Substitutions in a minibinder against molybdopterin synthase catalytic subunit

The binder covers a mixed surface on the catalytic subunit of bacterial molybdopterin synthase. Strands carrying tryptophans lie beside a hydrophobic stretch of helix, with acidic and basic side chains around them and an arginine-bearing loop to one side. The 86-residue minibinder meets this surface mainly with its three strands, helped by its loops and first helix.

Target sequence: MFSAIVRERIDPAHVLTLIGADQDGASLLFLGVVRDHNDGRSVGGMRYDTYEEMAAEVLSEIVDEAARSAGTDRIATIHRTGELEVGEVSVAIAVSSPHRAQAYDASRYIIEEIKKRLPVWKKERYSDGAEEWVEGRTPRAPDVAHQAPGAPDVAPKADGS

Starting binder: GNYLNGLSPEEVKERVAESVERILFELGIEYRIAVKYDDDGNYIFIFIELPPEENAEEVKKILEKRIKKEFTEFKKIYFLIINEGD

Predicted starting complex, target first:
Amino acid sequence: MFSAIVRERIDPAHVLTLIGADQDGASLLFLGVVRDHNDGRSVGGMRYDTYEEMAAEVLSEIVDEAARSAGTDRIATIHRTGELEVGEVSVAIAVSSPHRAQAYDASRYIIEEIKKRLPVWKKERYSDGAEEWVEGRTPRAPDVAHQAPGAPDVAPKADGS
Amino acid sequence: GNYLNGLSPEEVKERVAESVERILFELGIEYRIAVKYDDDGNYIFIFIELPPEENAEEVKKILEKRIKKEFTEFKKIYFLIINEGD
Repeated sequence: MFSAIVRERIDPAHVLTLIGADQDGASLLFLGVVRDHNDGRSVGGMRYDTYEEMAAEVLSEIVDEAARSAGTDRIATIHRTGELEVGEVSVAIAVSSPHRAQAYDASRYIIEEIKKRLPVWKKERYSDGAEEWVEGRTPRAPDVAHQAPGAPDVAPKADGS
Repeated sequence: GNYLNGLSPEEVKERVAESVERILFELGIEYRIAVKYDDDGNYIFIFIELPPEENAEEVKKILEKRIKKEFTEFKKIYFLIINEGD
């Protein structure tokens, strides 16, 4: 089993070299790739921010869980951080197993748990020059859902209301 | 606290986010906030972006003190606090 948080480009061919055994009849590679759009907006690139040591620990936990539940330890998962351009790989999940069902089960578990648990946050850069965090929220002006009227004095940049 | 027993992971994240937001509102600070919860490890991760004029280190100290006092059931509570433009 292998897991890492990296700043370098992910090479999918290298990730495939980290799996395999003579008893394995199936190999599976999942790639998360930076697209040129999100929700109808043109995307030029993105950045992932994280605490790398903690993200590495959580990713290792996810991979260990997947190995136990799917019954294969031939798993390699690499998640990139930092600046990425359109077309670059943000996450690679390679699994080999005797039969394809185990590989699909492990790969699906890993990507779904990454989305739920991995402490990475994505900031997208749109082609118009705007940058927005994909996750998260800002305070509403003049209120948050359960705030009293008489909104905070802060200048509302909080247009996410 | 005891408020976390029986809550779904999404409810846990919302409760933590609401408490952090209340503190930032009291301080009069604009923000963007996101929370992630590793329910297997019992870790909570709190991301905050602040305006460039705010002292992220000072805000972190306030939040760490108050949030760790309110939520005693997490194994670890992590803050990632940055300023806009970082």

All structures and outcomes here come from computation, and none has been measured in the lab. Each round makes substitutions in the current lead, meaning the best design so far, and is compared with it.

Round 1. R32V replaces an arginine on the binder's first strand that rests against target W133 and T138 and hydrogen-bonds to the backbone of G136. Predicted affinity rises, and this variant becomes the current lead. Valine touches target W133 and G136, binder I33 now lies against target R137, and binder K36 gains a hydrogen bond to the target K115 backbone, although a few contacts elsewhere go. A compact, β-branched residue probably suits the strand and lets the target loop settle against it.

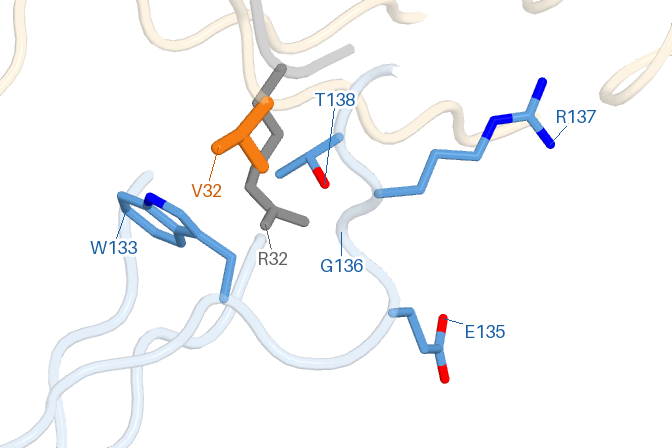
R32V beside target W133, G136 and T138, with the old side chain gray, the new one orange and target residues blue. The close-ups each come from a single predicted structure, whose polar contacts are dashed; a bond that most other predictions lack is treated as absent in the text.

Round 2. I29V trims a binder loop residue that has no stable contact with the target. Predicted affinity holds level, so the lead stays. Valine makes no lasting contact either, and the missing methyl group seems to matter little.

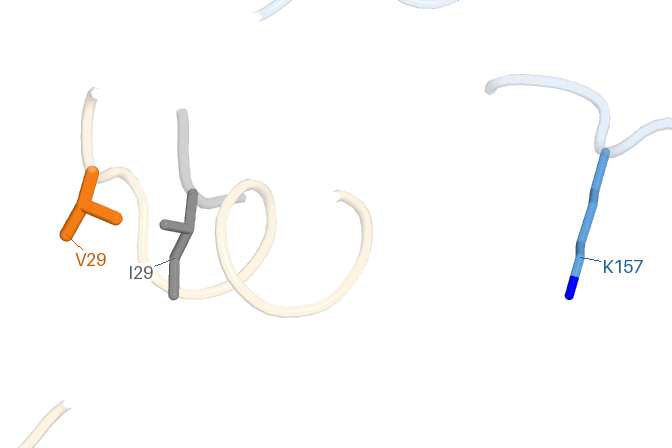
I29V, shown with target K157.

Round 3. E21W puts tryptophan in place of a glutamate on the binder's first helix that forms a salt bridge with target R137. The modelled interface deteriorates. The variant cannot be placed reliably, so its contacts are unknown, but losing the charge that pairs with the arginine is a likely cause.

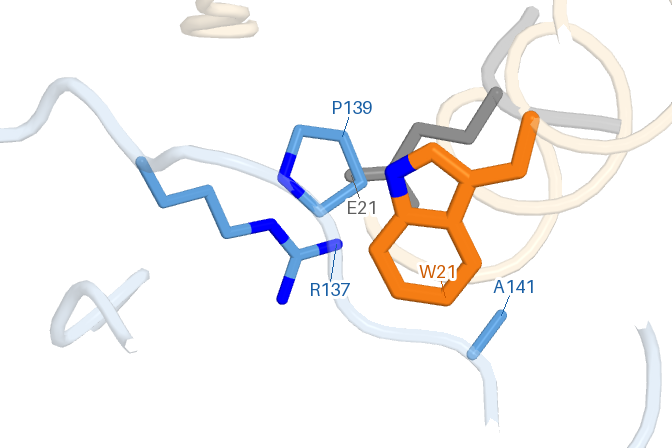
E21W with target R137, P139 and A141.

Round 4. D38E lengthens a first-strand aspartate that lies against target R117 and pairs with its charge, close to the acidic target E61. Predicted affinity falls. Glutamate keeps the salt bridge and reaches target V58, but the binder shifts, losing I33's packing against target R137 and K36's bond to target K115. Fitting the longer side chain apparently costs contacts elsewhere.

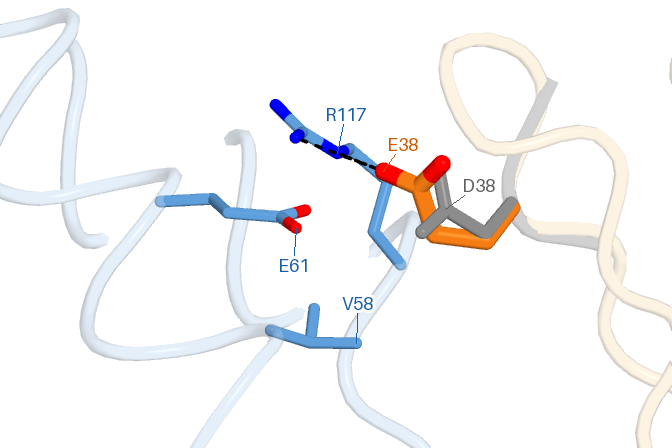
D38E with target V58, E61 and R117, the old binder laid onto the new pose.

Round 5. On the binder's second strand, E49I replaces a glutamate that forms a salt bridge with target K123 and both touches and hydrogen-bonds to target W133. The result is a fall in predicted affinity. No dependable binding geometry emerges, but isoleucine can make neither polar interaction, which plausibly explains the loss.

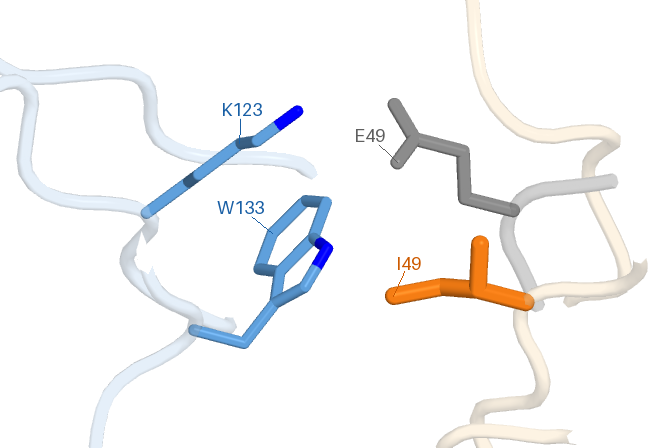
E49I beside target K123 and W133.

Round 6. K36A and E49Y come together. Binder K36 lies against target W121 and bonds to the K115 backbone, while binder E49 engages target K123 and W133. The modelled interface deteriorates sharply, and the binder's placement is uncertain. Alanine lacks the lysine's reach and tyrosine lacks the glutamate's charge, so both may contribute, in shares this round cannot separate.

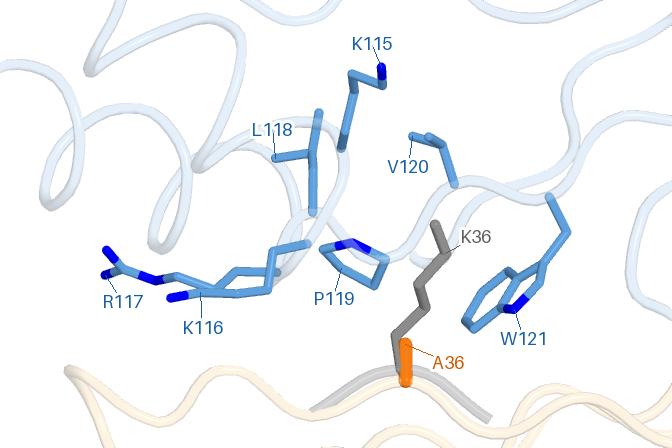
K36A laid onto the earlier design's pose, with target residues K115 through W121.

Round 7. E54Q neutralizes a binder loop glutamate with no regular partner on the target. Predicted affinity is essentially unchanged, and the substitution is not kept. Glutamine also stays out of contact. Binder D86 gains a backbone hydrogen bond with target R47 while binder Y43 loses its bond to target E57, changes that may offset each other.

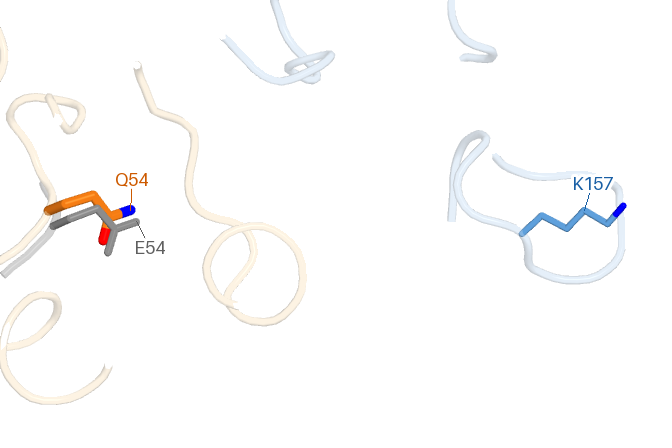
E54Q, shown with target K157.

Round 8. K36H changes only the binder lysine that touches target W121 and bonds to the K115 backbone. Predicted affinity falls. There is no trustworthy model of the new contacts, but histidine, like alanine, is shorter than lysine and probably cannot reach across the tryptophan to the target backbone.

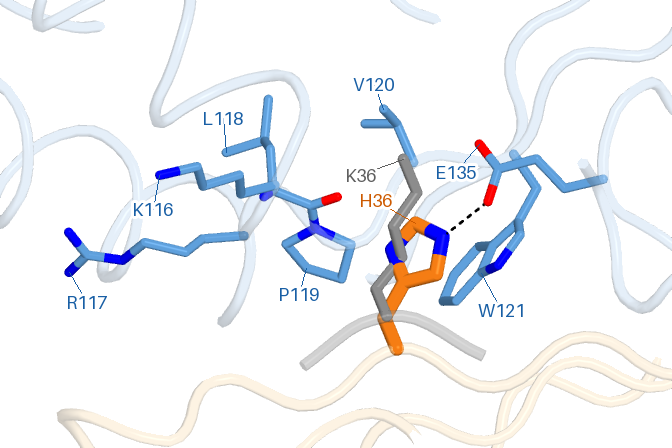
K36H with target residues K116 through W121, and E135.

Round 9. E26V and D38V swap two binder acids for valine. E26, on the first helix, has no persistent target contact, whereas D38 pairs with target R117. The modelled interface deteriorates, with no well-defined bound arrangement. Loss of the salt bridge is a reasonable suspect, though valine is also a poor helix former and could do harm at position 26.

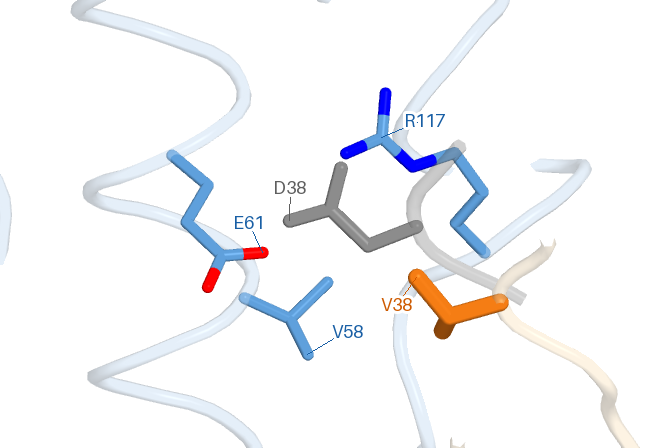
D38V with target V58, E61 and R117.

Round 10. E26Q gives that same noncontacting helix position an amide. Predicted affinity stays about where it was, and the lead is retained. Glutamine finds no target partner either. The charge here looks dispensable, which points toward D38V in round 9 without clearing E26V.

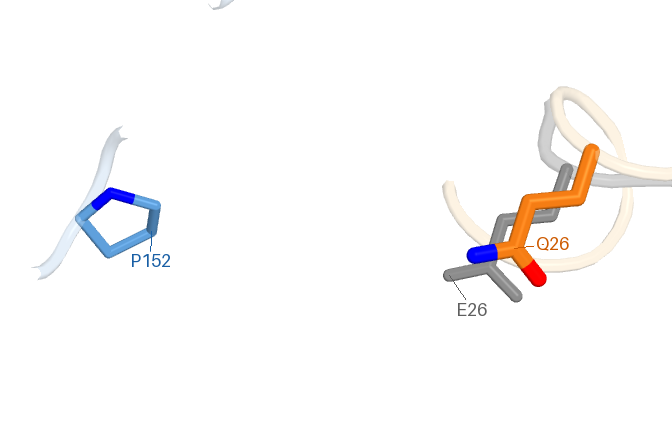
E26Q, shown with target P152.

Round 11. I33A shortens a first-strand residue that lies against target R137 and shares a backbone-to-backbone hydrogen bond with it. The modelled interface is no better or worse, so isoleucine stays. Alanine gives up the packing but keeps the hydrogen bond, and binder Y31 picks up target T138. The main chain seems to do the important work at this position.

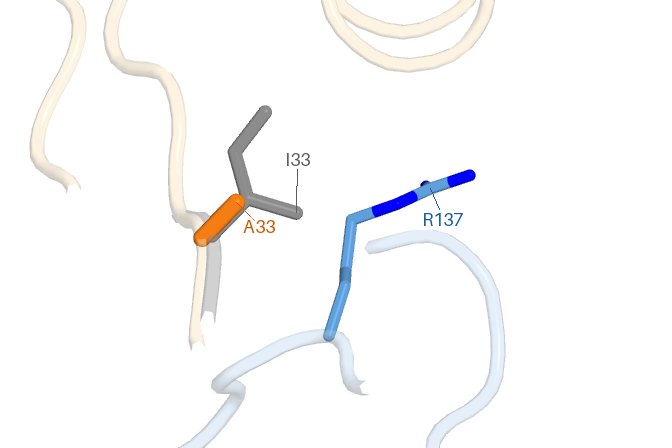
I33A beside target R137.

Round 12. On the binder's third strand, I82L alters a residue that sits against target W133. Predicted affinity hardly moves, and the lead is unchanged. Leucine touches the same tryptophan, suggesting that either aliphatic shape serves, even though binder K36 loses its bond to target K115.

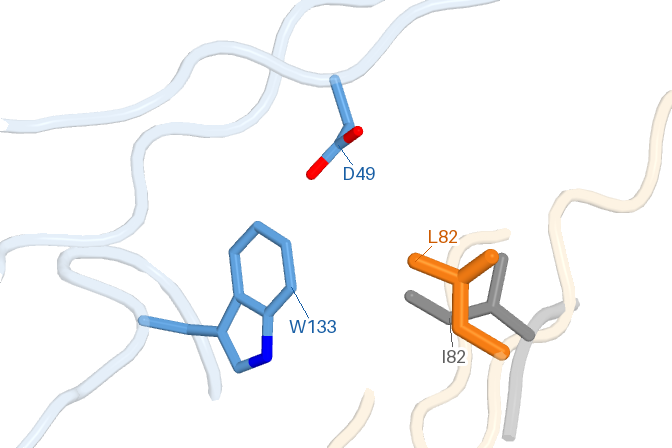
I82L with target D49 and W133.

Round 13. D39Q replaces a binder loop aspartate that forms a salt bridge with target K116 but also sits near the acidic target E113. There is no appreciable change in predicted affinity, and the variant is set aside. Glutamine has no consistent target contact, so removing an attraction and a repulsion together may roughly cancel.

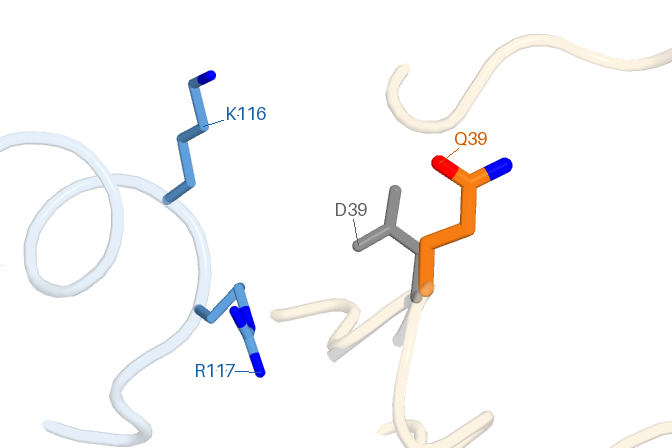
D39Q with target K116 and R117.

Round 14. I29A cuts the loop isoleucine from round 2, which has no stable target contact, down to a methyl group. Predicted affinity falls, and the complex cannot be modelled with confidence. Interface contacts do not explain this. Since valine is tolerated, the binder may need some hydrophobic bulk here to support its own fold.

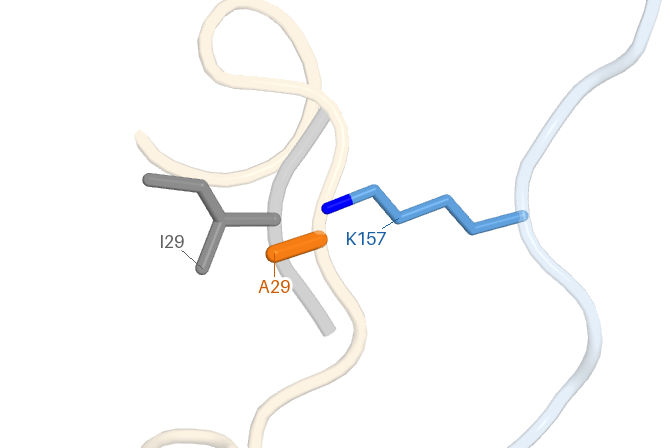
I29A laid onto the earlier design's pose, with target K157.

Round 15. G41Q and Y78K are made together. Binder G41, in a loop, only grazes target E61, while Y78, on the third strand, lies against target Y51 and M54. The modelled interface improves greatly, and both substitutions join R32V in the current lead. Glutamine now rests on target E61, and lysine keeps the tyrosine's partners. Binder K76 also reaches target M54, and binder D38 is no longer close to the like charge of target E61. Fuller packing and less repulsion near this acidic helix could explain the gain, but neither substitution can be credited alone.

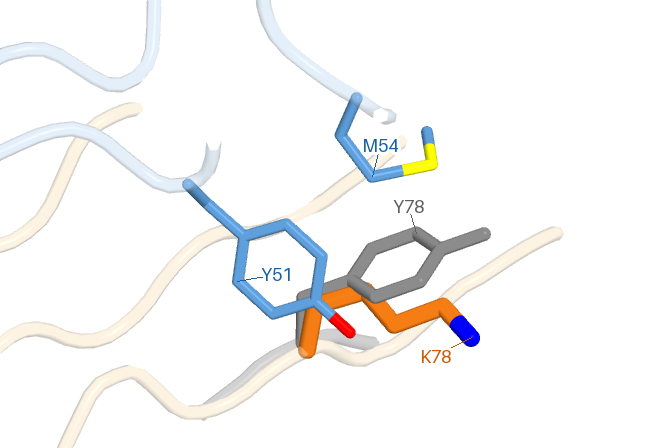
Y78K beside target Y51 and M54.

Round 16. D40I replaces a binder loop aspartate that touches target R117 and forms a salt bridge with it, while lying near target E65 and E113. Predicted affinity rises substantially, making this the current lead. Isoleucine still lies against R117. Relief from the neighbouring acids, together with nonpolar contact along the arginine, probably outweighs the lost salt bridge.

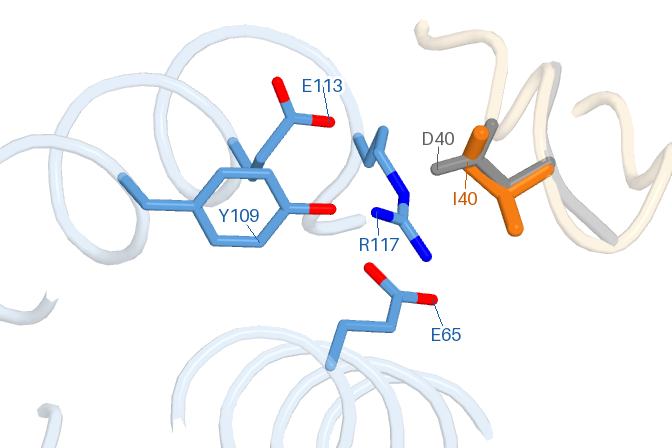
D40I among target E65, Y109, E113 and R117.

Round 17. Y37R and F45M change two binder aromatics. Y37, on the first strand, only brushes target K116 and R117, while F45, on the second, nestles among target M54, V58, P119 and W121. Predicted affinity falls steeply, and neither is kept. Arginine remains marginal to the interface, and methionine loses V58. New contacts from binder I40 to target E65 and binder Y43 to target E57 do not compensate. Poorer filling of the hydrophobic patch, an added positive charge near basic target residues, or both could be responsible.

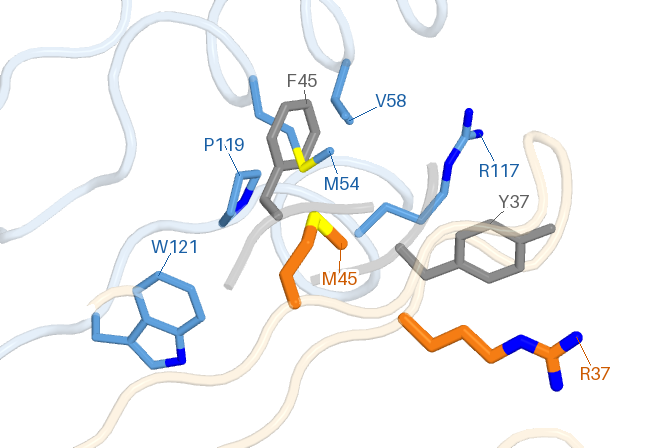
F45M and Y37R with target M54, V58, R117, P119 and W121.

The best design overall is the lead from round 16, carrying R32V, D40I, G41Q and Y78K. Its predicted affinity is far above that of the start, and its interface is modelled with confidence.

Final binder: GNYLNGLSPEEVKERVAESVERILFELGIEYVIAVKYDDIQNYIFIFIELPPEENAEEVKKILEKRIKKEFTEFKKIKFLIINEGD

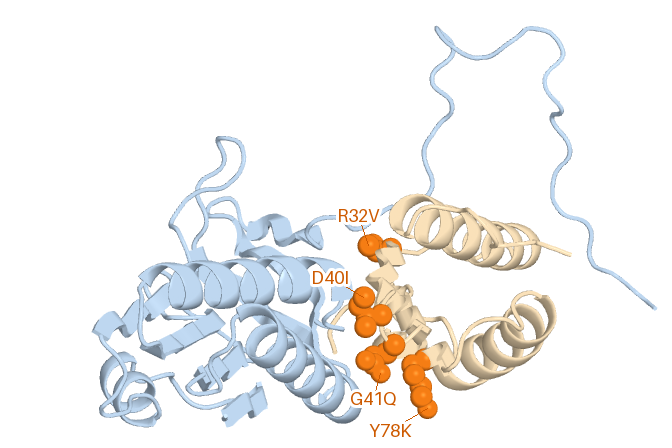
The whole final complex, with the target pale blue, the binder pale orange and side chains that differ from the start as orange spheres.

For this target, the predictions favor a sheet with a hydrophobic centre. Binder Y43 and F45 cover target M54 and V58, while binder F45, F47, L80, I82 and V32 cover target W121 and W133 between them. Valine is preferred to arginine at 32, and either isoleucine or leucine serves at 82. The roles of Y43, F47 and L80 rest on modelled contacts alone.

Around that centre, the predictions favor specific polar side chains on the binder: glutamate at 21 for target R137, glutamate at 49 for target K123 and W133, a long lysine at 36 for target W121 and the nearby backbone, and a short aspartate at 38 for target R117. Position 33 appears to contribute mainly its backbone. Near the target's helices, the preferred residues are a nonpolar isoleucine at 40 and, as a pair, glutamine at 41 and lysine at 78.

The changes to avoid, by these predictions, are hydrophobic replacements for the binder's acids at 21 and 49, a shorter residue at 36, a longer acid at 38, alanine at 29, and the pairs E26V with D38V and Y37R with F45M. A salt bridge is best judged together with its neighbours, since an acid that also faces target acids, as at 40, may cost more than it brings.